How does a small protein hold on to a surface that is partly oily and partly charged? Covering hydrophobic side chains pays, but any polar group covered along with them loses its water and needs a new partner. That is the problem posed by our target, a transcriptional regulator from Archaea (possibly a single domain of it), whose largely helical site mixes methionines, leucines and aromatic rings with lysines and glutamates.

Here is the target: MDTKTITKPKLTMEAYMELSKKWAVFLLKDMFLGAKRFNDFLEVHPEISNRVLSDQLKGLEKYGYIKKIIVSTTPLKAEYELDELGLSLNKMLYEKAMWAIKHGLGSRNDNYFKGKDIEKAFGIKK

And here is our starting binder, a 64-residue miniprotein: DLTDEQQQIALDAMVKYGGIGELEYFKNGFSPAFHKEMVEEMAAVYKANGFSDEFIEKFRKANQ

In silico complex, binder last:
């Protein structure tokens, strides 16, 4: 039966293994910051191949971090949204983002956060 | 499945070693050798904290 609507999401061993994969945390942070289409992720992370990105997104969907939404079928176009488990990581991912900003990480990091309200993006209140 | 304590230990390791990896990624881009080193550092944390060999091997496989 479905337990996701009654209690806050639980991080199972299998869900943790998916979160631990090379790109998972980066992709989830991207989505908090507004990425929602496959190409948005490629633009931010030019090192990731189409195959690896596709596999990582499928895994994140399988374990409840994200959900895929079909926005067109001619041509087929999809967008991704954070789902319950992904949203539950907002504070951890916010703290990692703030840590990176504080330590003045390179020009890539500067572009990545430029013009973004980080607290609003991660839903940090009070 | 993970106990609450194991989950906290696992998440803490991800914050620490993921943070070190993130710093390296933003400064120098992705390095497979450095990533492998971080995977083994995290595996050592799991071993030291009584996580099962099954957990550790699944972790390595997920990050190969």
């Amino acid at each position: 039966m479905d337990t996701k609507t009654i209690t806050k999401p639980k991080l199972t061993m299998e869900a943790y293994m998916e979160l631990s994969k090379k790109w998972a945390v980066f992709l989830l942070k991207d989505m908090f910051l507004g990425a929602k289409r496959f190409n948005d992720f490629l633009e931010v992370h030019p090192e990731i191949s189409n195959r690896v990105l596709s596999d990582q997104l499928k895994g994140l969907e399988k374990y409840g971090y994200i959900k895929k939404i079909i926005v067109s079928t001619t041509p087929l176009k999809a967008e991704y949204e954070l789902d319950e488990l992904g949203l539950s990581l907002n504070k951890m991912l916010y703290e990692k983002a703030m840590w990176a900003i504080k330590h003045g990480l390179g020009s890539r990091n500067d572009n990545y956060f430029k013009g973004k309200d980080i607290e609003k993006a991660f839903g940090i209140k009070k | 499945d993970l106990t609450d304590e194991q989950q906290q230990i696992a998440l803490d390791a991800m914050v620490k070693y993921g943070g070190i990896g993130e710093l390296e990624y933003f400064k120098n881009g992705f390095s497979p050798a450095f990533h492998k080193e971080m995977v083994e550092e995290m595996a050592a944390v799991y071993k030291a904290n009584g996580f099962s060999d099954e957990f550790i091997e699944k972790f390595r496989k997920a990050n190969q």

All the structures and outcomes we discuss come from a prediction model, and real binding may differ. Every change is made in the binder, and each mutant is compared with the baseline, the best design so far.

## A10F/Y25F

We begin in the binder's first helix. Ala10 lies against the target's Tyr16 and hydrogen bonds to it through the backbone. Tyr25 rests on the target's Trp23 and Phe26 and hydrogen bonds to its His45, Glu47 and Arg108.

The A10F/Y25F mutant should bind far less avidly than the baseline. It has no reliable pose, so we can only infer the cause: a ring at position 10 may crowd the target, and Phe25 has no hydroxyl to offer.

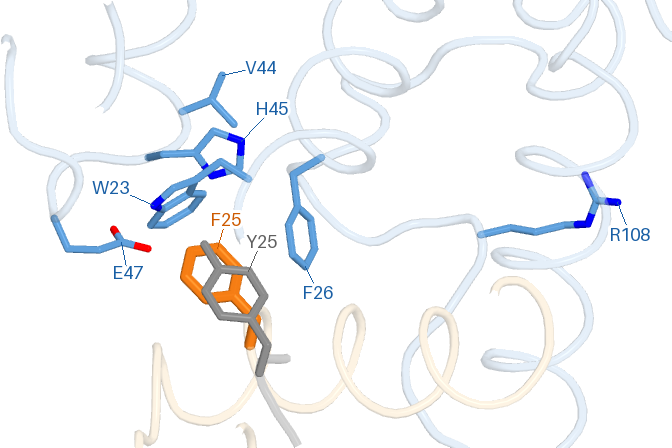
Y25F near the target's His45, Glu47 and Arg108, with the old side chain gray, the new one orange and target residues blue. These views use one predicted model apiece and draw its polar contacts as dashes; the text counts only contacts that most of the models share.

## Y25F/F59Y

Now the same hydroxyl comes off Tyr25 while one is added to Phe59, which sits in the third helix against the target's Met17 and Ser20.

With Y25F/F59Y introduced, predicted affinity falls. The binder again cannot be placed with confidence. We may be removing a polar group where it has partners and adding one where it has none.

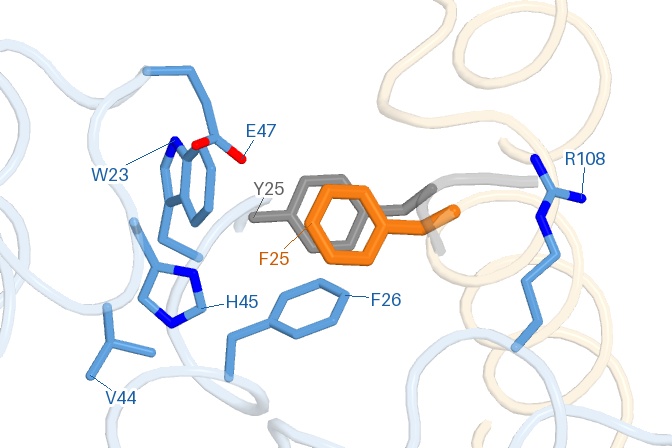
Y25F beside the target's Trp23, Phe26, His45, Glu47 and Arg108.

## Y17F/Y25F

Here Y25F is paired with a change at the binder's Tyr17, a first-helix residue with no consistent target contact.

Y17F/Y25F is likely to be very detrimental to binding, and no dependable pose emerges. The shared loss of Tyr25's hydrogen bonds is the natural suspect in these three mutants, although Y25F never appears alone.

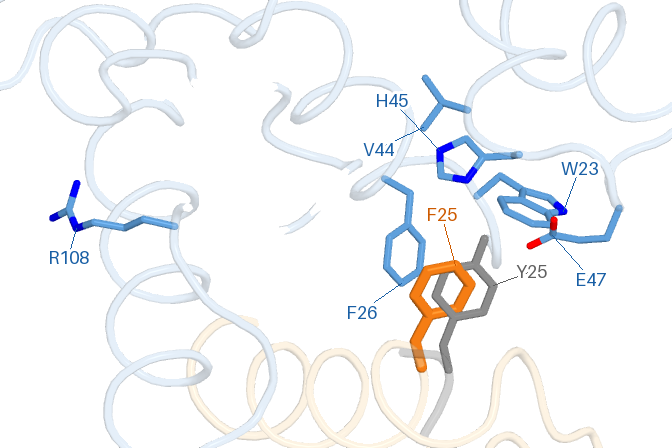
Y25F with the target's Val44, His45, Glu47 and Arg108.

## Y46F/N63Q

Tyr46, in the second helix, both leans on and hydrogen bonds to the target's Tyr16. Asn63, in the third, hydrogen bonds to the target's Ser20.

Once Y46F/N63Q is in place, the binder is predicted to bind more tightly, and this becomes our baseline. Phe46 keeps the packing without the hydrogen bond, and the longer Gln63 still bonds to Ser20. The binder's Leu11 gains the target's Leu89 and Met92, and its Phe59 gains Tyr16, while Glu22 and Tyr25 lose some contacts. Better hydrophobic seating may explain the gain, but we cannot divide the credit.

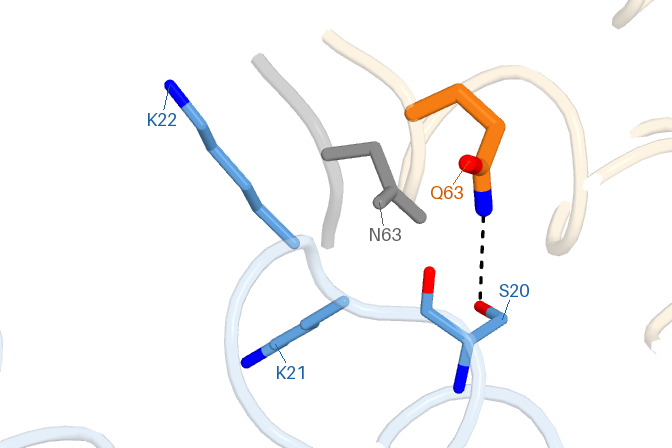
N63Q beside the target's Ser20, Lys21 and Lys22.

## D1S/V15K

Asp1, at the binder's tip, forms a salt bridge with the target's Lys10. Val15, in the first helix, nestles against the target's Met92 and Lys96.

The D1S/V15K mutant should bind much less avidly than the baseline. Its pose is uncertain. A long, charged lysine probably suits Val15's compact hydrophobic site poorly, and the serine also gives up the salt bridge.

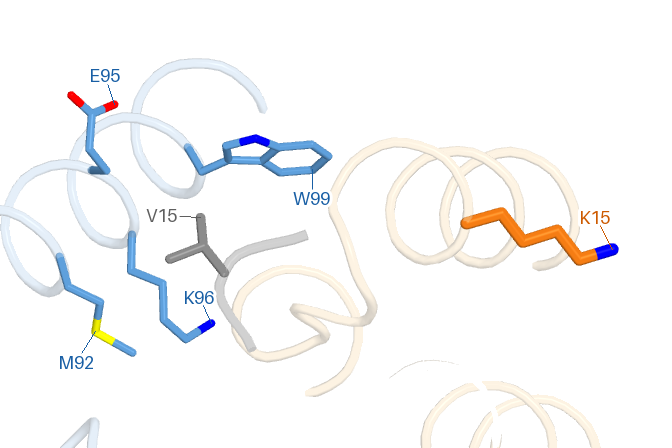
V15K, laid onto the earlier design's pose, among the target's Met92, Glu95, Lys96 and Trp99.

## V15I/E22K

This time Val15 grows by one carbon, and we reverse the charge of Glu22, a first-helix residue that lies on the target's Phe26 and pairs with its Lys96.

With V15I/E22K introduced, computed affinity drops sharply, and the model settles on no pose. Trading a salt bridge for repulsion is the likelier cause, though the isoleucine may also crowd its site.

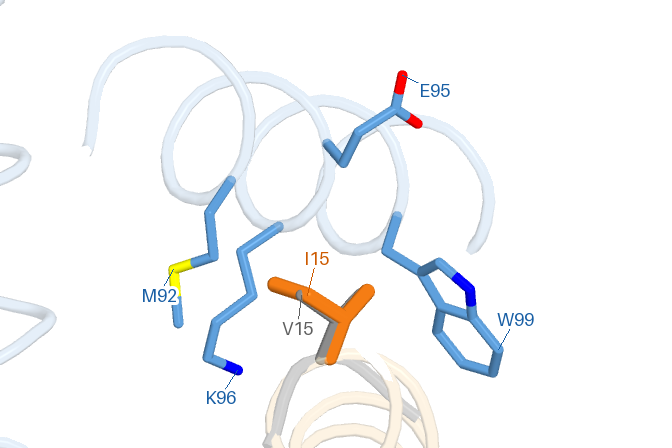
V15I, laid onto the earlier design's pose, near the target's Met92 and Lys96.

## V15W/F46M

Next, Val15, against the target's Met92 and Lys96, becomes tryptophan, and Phe46, against the target's Tyr16, becomes methionine.

V15W/F46M is likely to harm binding severely. Without a trustworthy pose, my inference is that position 15 has little spare room, which would fit all three larger replacements. Losing the ring at 46 could contribute too.

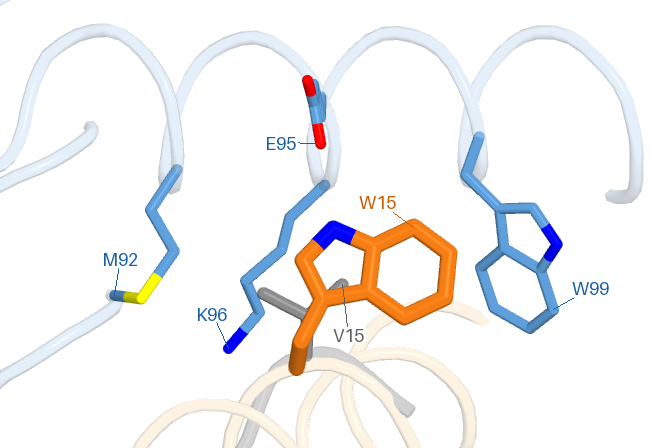
V15W with the target's Met92, Glu95, Lys96 and Trp99.

## D1N/L11I

We neutralize Asp1, the partner of the target's Lys10, and move the branch point of the binder's Leu11, which touches the target's Leu11, Leu89 and Met92.

Once D1N/L11I is in place, the binder is expected to bind more loosely. Asn1 only grazes the target's Thr12, and Ile11 keeps the target's Leu11 but loses Leu89 and Met92. Contacts gained elsewhere, including a salt bridge from Glu22 to the target's Lys29, do not appear to compensate. Isoleucine, branching closer to the backbone, may lack the right shape for this patch.

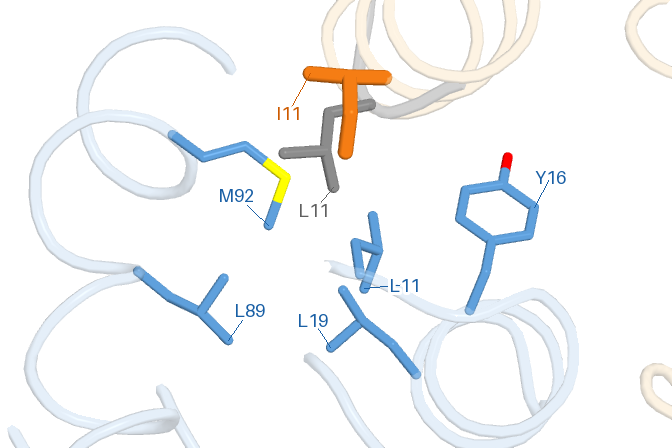
L11I among the target's Leu11, Tyr16, Leu19, Leu89 and Met92.

## D1Q/F26T

Asp1 again gives up its charge, now to glutamine. The binder's Phe26, a first-helix residue resting on the target's Leu105 and Arg108, shrinks to threonine.

The D1Q/F26T mutant should bind more avidly, so we carry it forward as the baseline. Gln1 just brushes the target's Met13 and Glu14, Thr26 keeps only Leu105, and the binder's Leu11 loses the target's Met92. These contacts do not explain the gain, but they do suggest that the terminal salt bridge and the ring at 26 are dispensable.

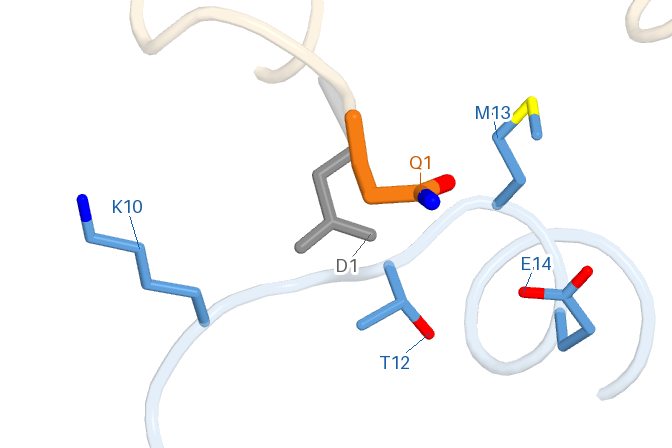
D1Q near the target's Lys10, Thr12, Met13 and Glu14.

## L2P/E54D

Both of these residues sit at the margin. Leu2, in the opening loop, skims the target's Leu11, Thr12 and Met13, and Glu54, in the third helix, skims Met13.

With L2P/E54D introduced, predicted affinity falls steeply, and no convincing pose remains. Such light contacts hardly account for that. The cause may lie in the backbone, since proline restricts the loop and aspartate favors helices less than glutamate does.

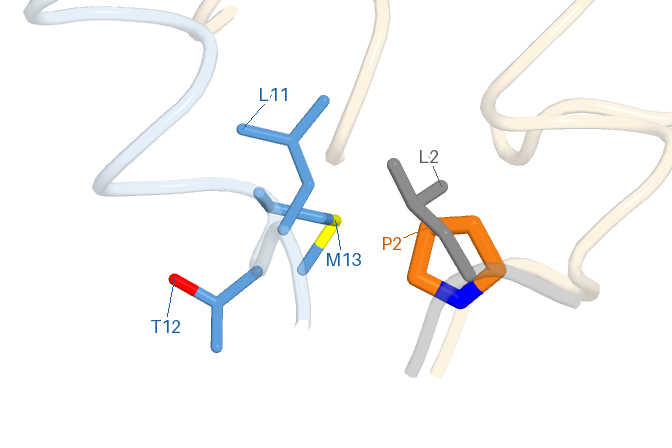
L2P, laid onto the earlier design's pose, beside the target's Leu11, Thr12 and Met13.

## A10L/E22F

We put larger hydrophobic groups at Ala10, against the target's Tyr16, and at Glu22, which now touches the target's Phe26 and Leu105 while pairing with Lys96.

A10L/E22F is likely to be strongly detrimental to binding. The model cannot place it securely. Leucine may be too large for position 10, and phenylalanine offers the target's Lys96 no countercharge.

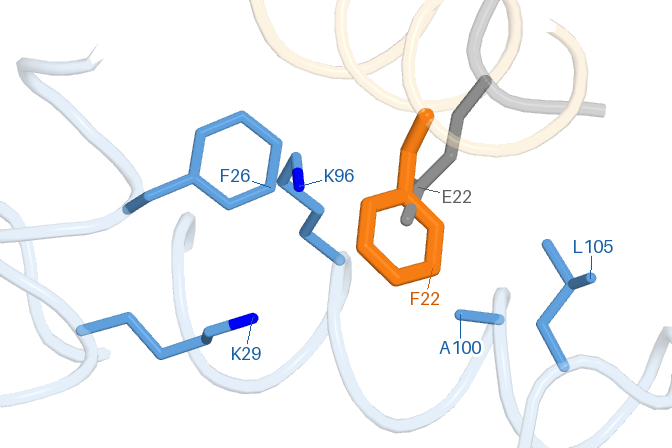
E22F among the target's Phe26, Lys29, Lys96 and Leu105.

## Q7K/E22D

Gln7, which lies in the first helix against the target's Leu11, becomes lysine. Glu22, the partner of the target's Lys96, keeps its charge but loses a methylene.

Once Q7K/E22D is in place, the binder is predicted to bind far more loosely, with no well-defined pose. Position 22 may need reach as well as charge, although the new lysine, close to the target's Lys10, could also be responsible.

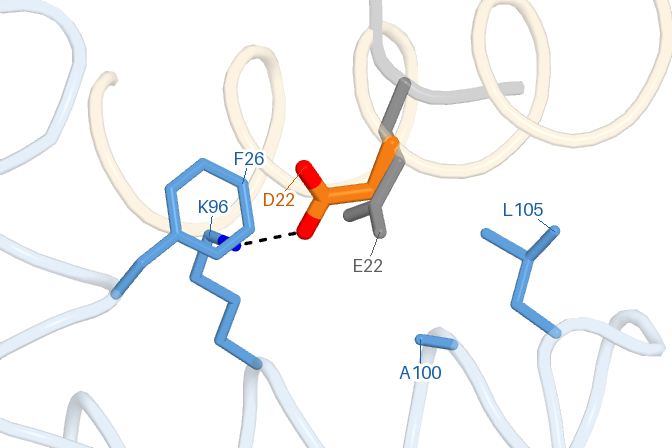
E22D with the target's Phe26, Lys96, Ala100 and Leu105.

## A10L/L11I

Here two neighbors change together: Ala10, on the target's Tyr16, and the binder's Leu11, on the target's Leu11 and Leu89.

The A10L/L11I mutant should bind much less avidly than the baseline, and its placement is unreliable. Every mutant that enlarges Ala10 has now fared badly, which suggests that the helix must approach Tyr16 closely. Ile11 may add to the cost.

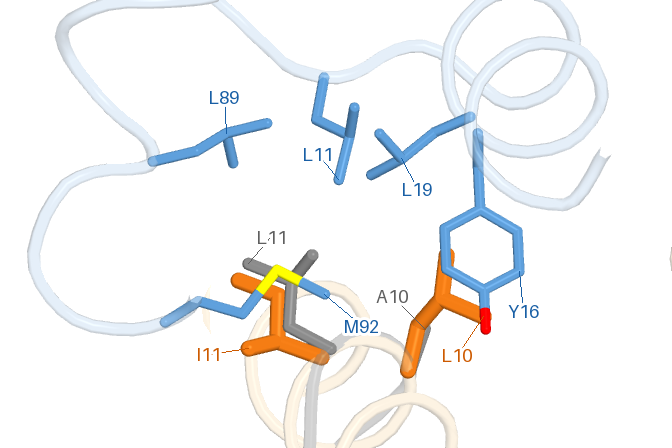
L11I and A10L, laid onto the earlier design's pose, near the target's Leu11, Tyr16 and Leu89.

## F46Y/E54K

We restore the hydroxyl to Phe46, which rests on the target's Tyr16, and reverse the charge of Glu54, at the fringe of the target's Met13.

With F46Y/E54K introduced, modelled affinity falls a long way. Tyr46 recovers its hydrogen bond, and the binder's Asp4 gains a salt bridge to the target's Lys10. However, Lys54 has no lasting contact, the binder's Leu11 loses the target's Leu11 and Leu89, and its Leu23 loses the target's His103. The new polar contacts apparently cannot pay for the lost packing.

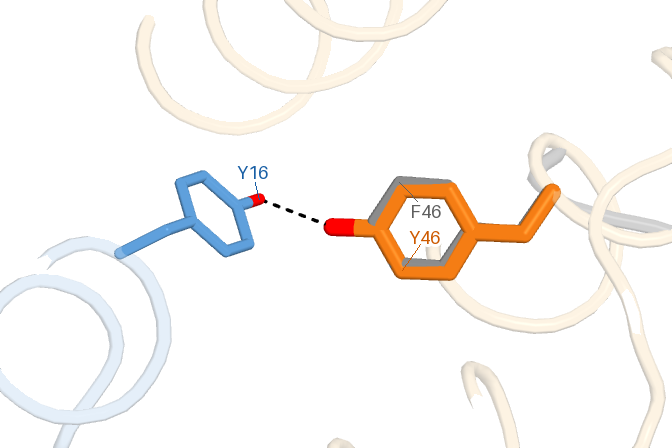
F46Y beside the target's Tyr16, with the old binder laid onto the new pose.

## E22M/F46M

Methionine now replaces both Glu22, the partner of the target's Lys96, and Phe46, on the target's Tyr16.

E22M/F46M is likely to weaken binding greatly, and it yields no credible pose. Methionine can probably match glutamate's reach, but it cannot form the salt bridge, nor can it supply a flat ring at 46.

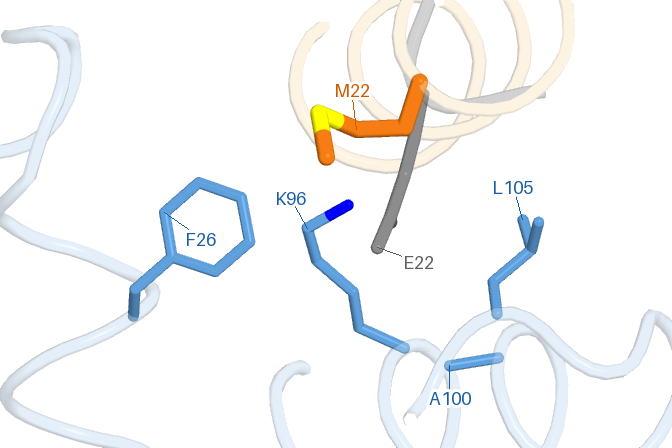
E22M, laid onto the earlier design's pose, near the target's Phe26, Lys96 and Leu105.

## E22P/L23R

Glu22, with its salt bridge to the target's Lys96, becomes proline. Its neighbor Leu23, which lies on the target's His103 and Leu105, becomes arginine.

Once E22P/L23R is in place, the binder is expected to bind far more loosely. The pose shifts, and neither new residue holds a contact. The backbones of the binder's Met14 and Gly18 now bond to Lys96, while packing on the target's Met92, Leu105 and Tyr16 is lost. Proline may distort the helix, and arginine probably suits the hydrophobic site poorly.

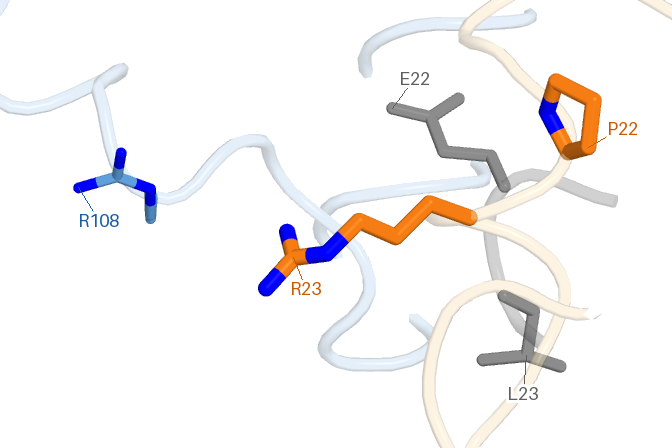
E22P and L23R with the target's Arg108, the old binder laid onto the new pose.

## F55Y/Q63L

In the third helix, Phe55 sits among the target's Met13, Tyr16 and Met17, while Gln63 hydrogen bonds to the target's Ser20, including its backbone.

The F55Y/Q63L mutant should bind far less avidly than the baseline. No pose is dependable, but both changes look like polarity mismatches: a hydroxyl enters an oily cluster, and leucine's side chain cannot bond to serine.

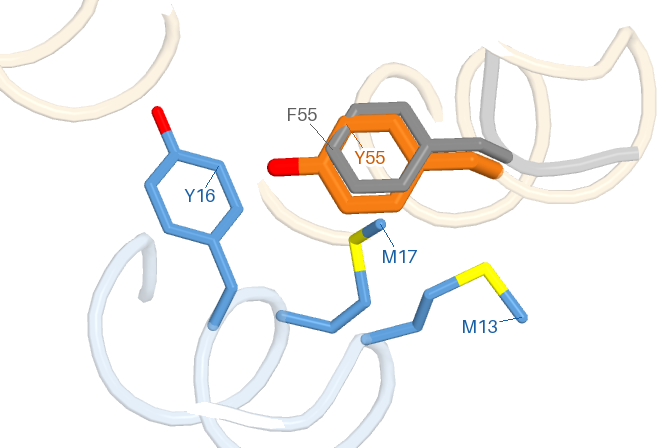
F55Y, laid onto the earlier design's pose, among the target's Met13, Tyr16 and Met17.

## Q7W/K58L

Gln7 touches only the target's Leu11. Lys58, in the third helix, lies on the target's Met17 and forms a salt bridge with its Glu14. Both become hydrophobic.

With Q7W/K58L introduced, predicted affinity rises, giving us a new baseline. Trp7 spreads across the target's Leu11, Ala15, Tyr16 and Leu85, and Leu58 covers Met13 as well as Met17. The binder's Leu2 gains a backbone-to-backbone hydrogen bond with the target's Leu11, a residue that the binder's own Leu11 no longer touches. The added hydrophobic burial probably outweighs the lost salt bridge, though neither change is isolated.

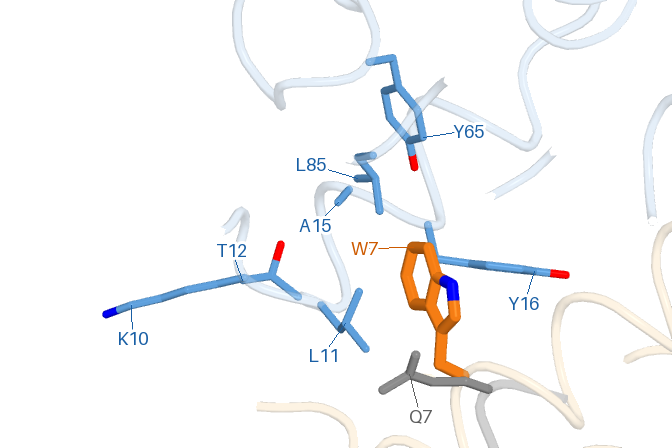
Q7W among the target's Leu11, Ala15, Tyr16, Tyr65 and Leu85.

## What this target wants

The best design overall carries D1Q/Q7W/F26T/Y46F/K58L/N63Q. It is predicted to bind far better than the starting design, with a confidently modelled interface.

Here is its sequence: QLTDEQWQIALDAMVKYGGIGELEYTKNGFSPAFHKEMVEEMAAVFKANGFSDEFIELFRKAQQ

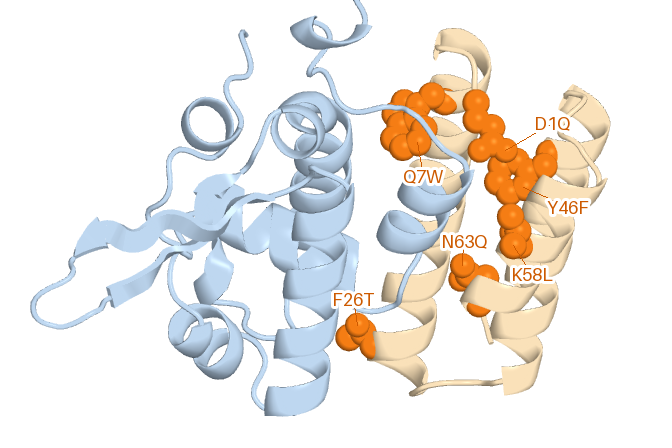
The whole final complex, with the target pale blue, the binder pale orange and the side chains that differ from the start as orange spheres.

Because the changes come in pairs, advice about any one position is an inference. The predictions favor a hydrophobic shell around the target's Met13, Tyr16 and Met17, built from the binder's Trp7, Met14, Phe46, Phe55, Leu58 and Phe59. Along the first helix, they favor a small Ala10 against the target's Tyr16, Leu11 reaching its Leu89, a compact Val15 on its Met92, and Leu23 against its Trp99, His103 and Leu105.

Among the polar groups, they favor a full-length glutamate at 22 for the target's Lys29 and Lys96, and an amide at 63 for its Ser20. Keeping Tyr25 seems prudent, although it is not among the final design's contacts. Salt bridges at positions 1 and 58 appear expendable, and threonine suffices at 26.

The predictions argue against extra bulk at 10 or 15, hydroxyls on the rings at 46, 55 or 59, proline at 2 or 22, and positive charge at 15, 22 or 23.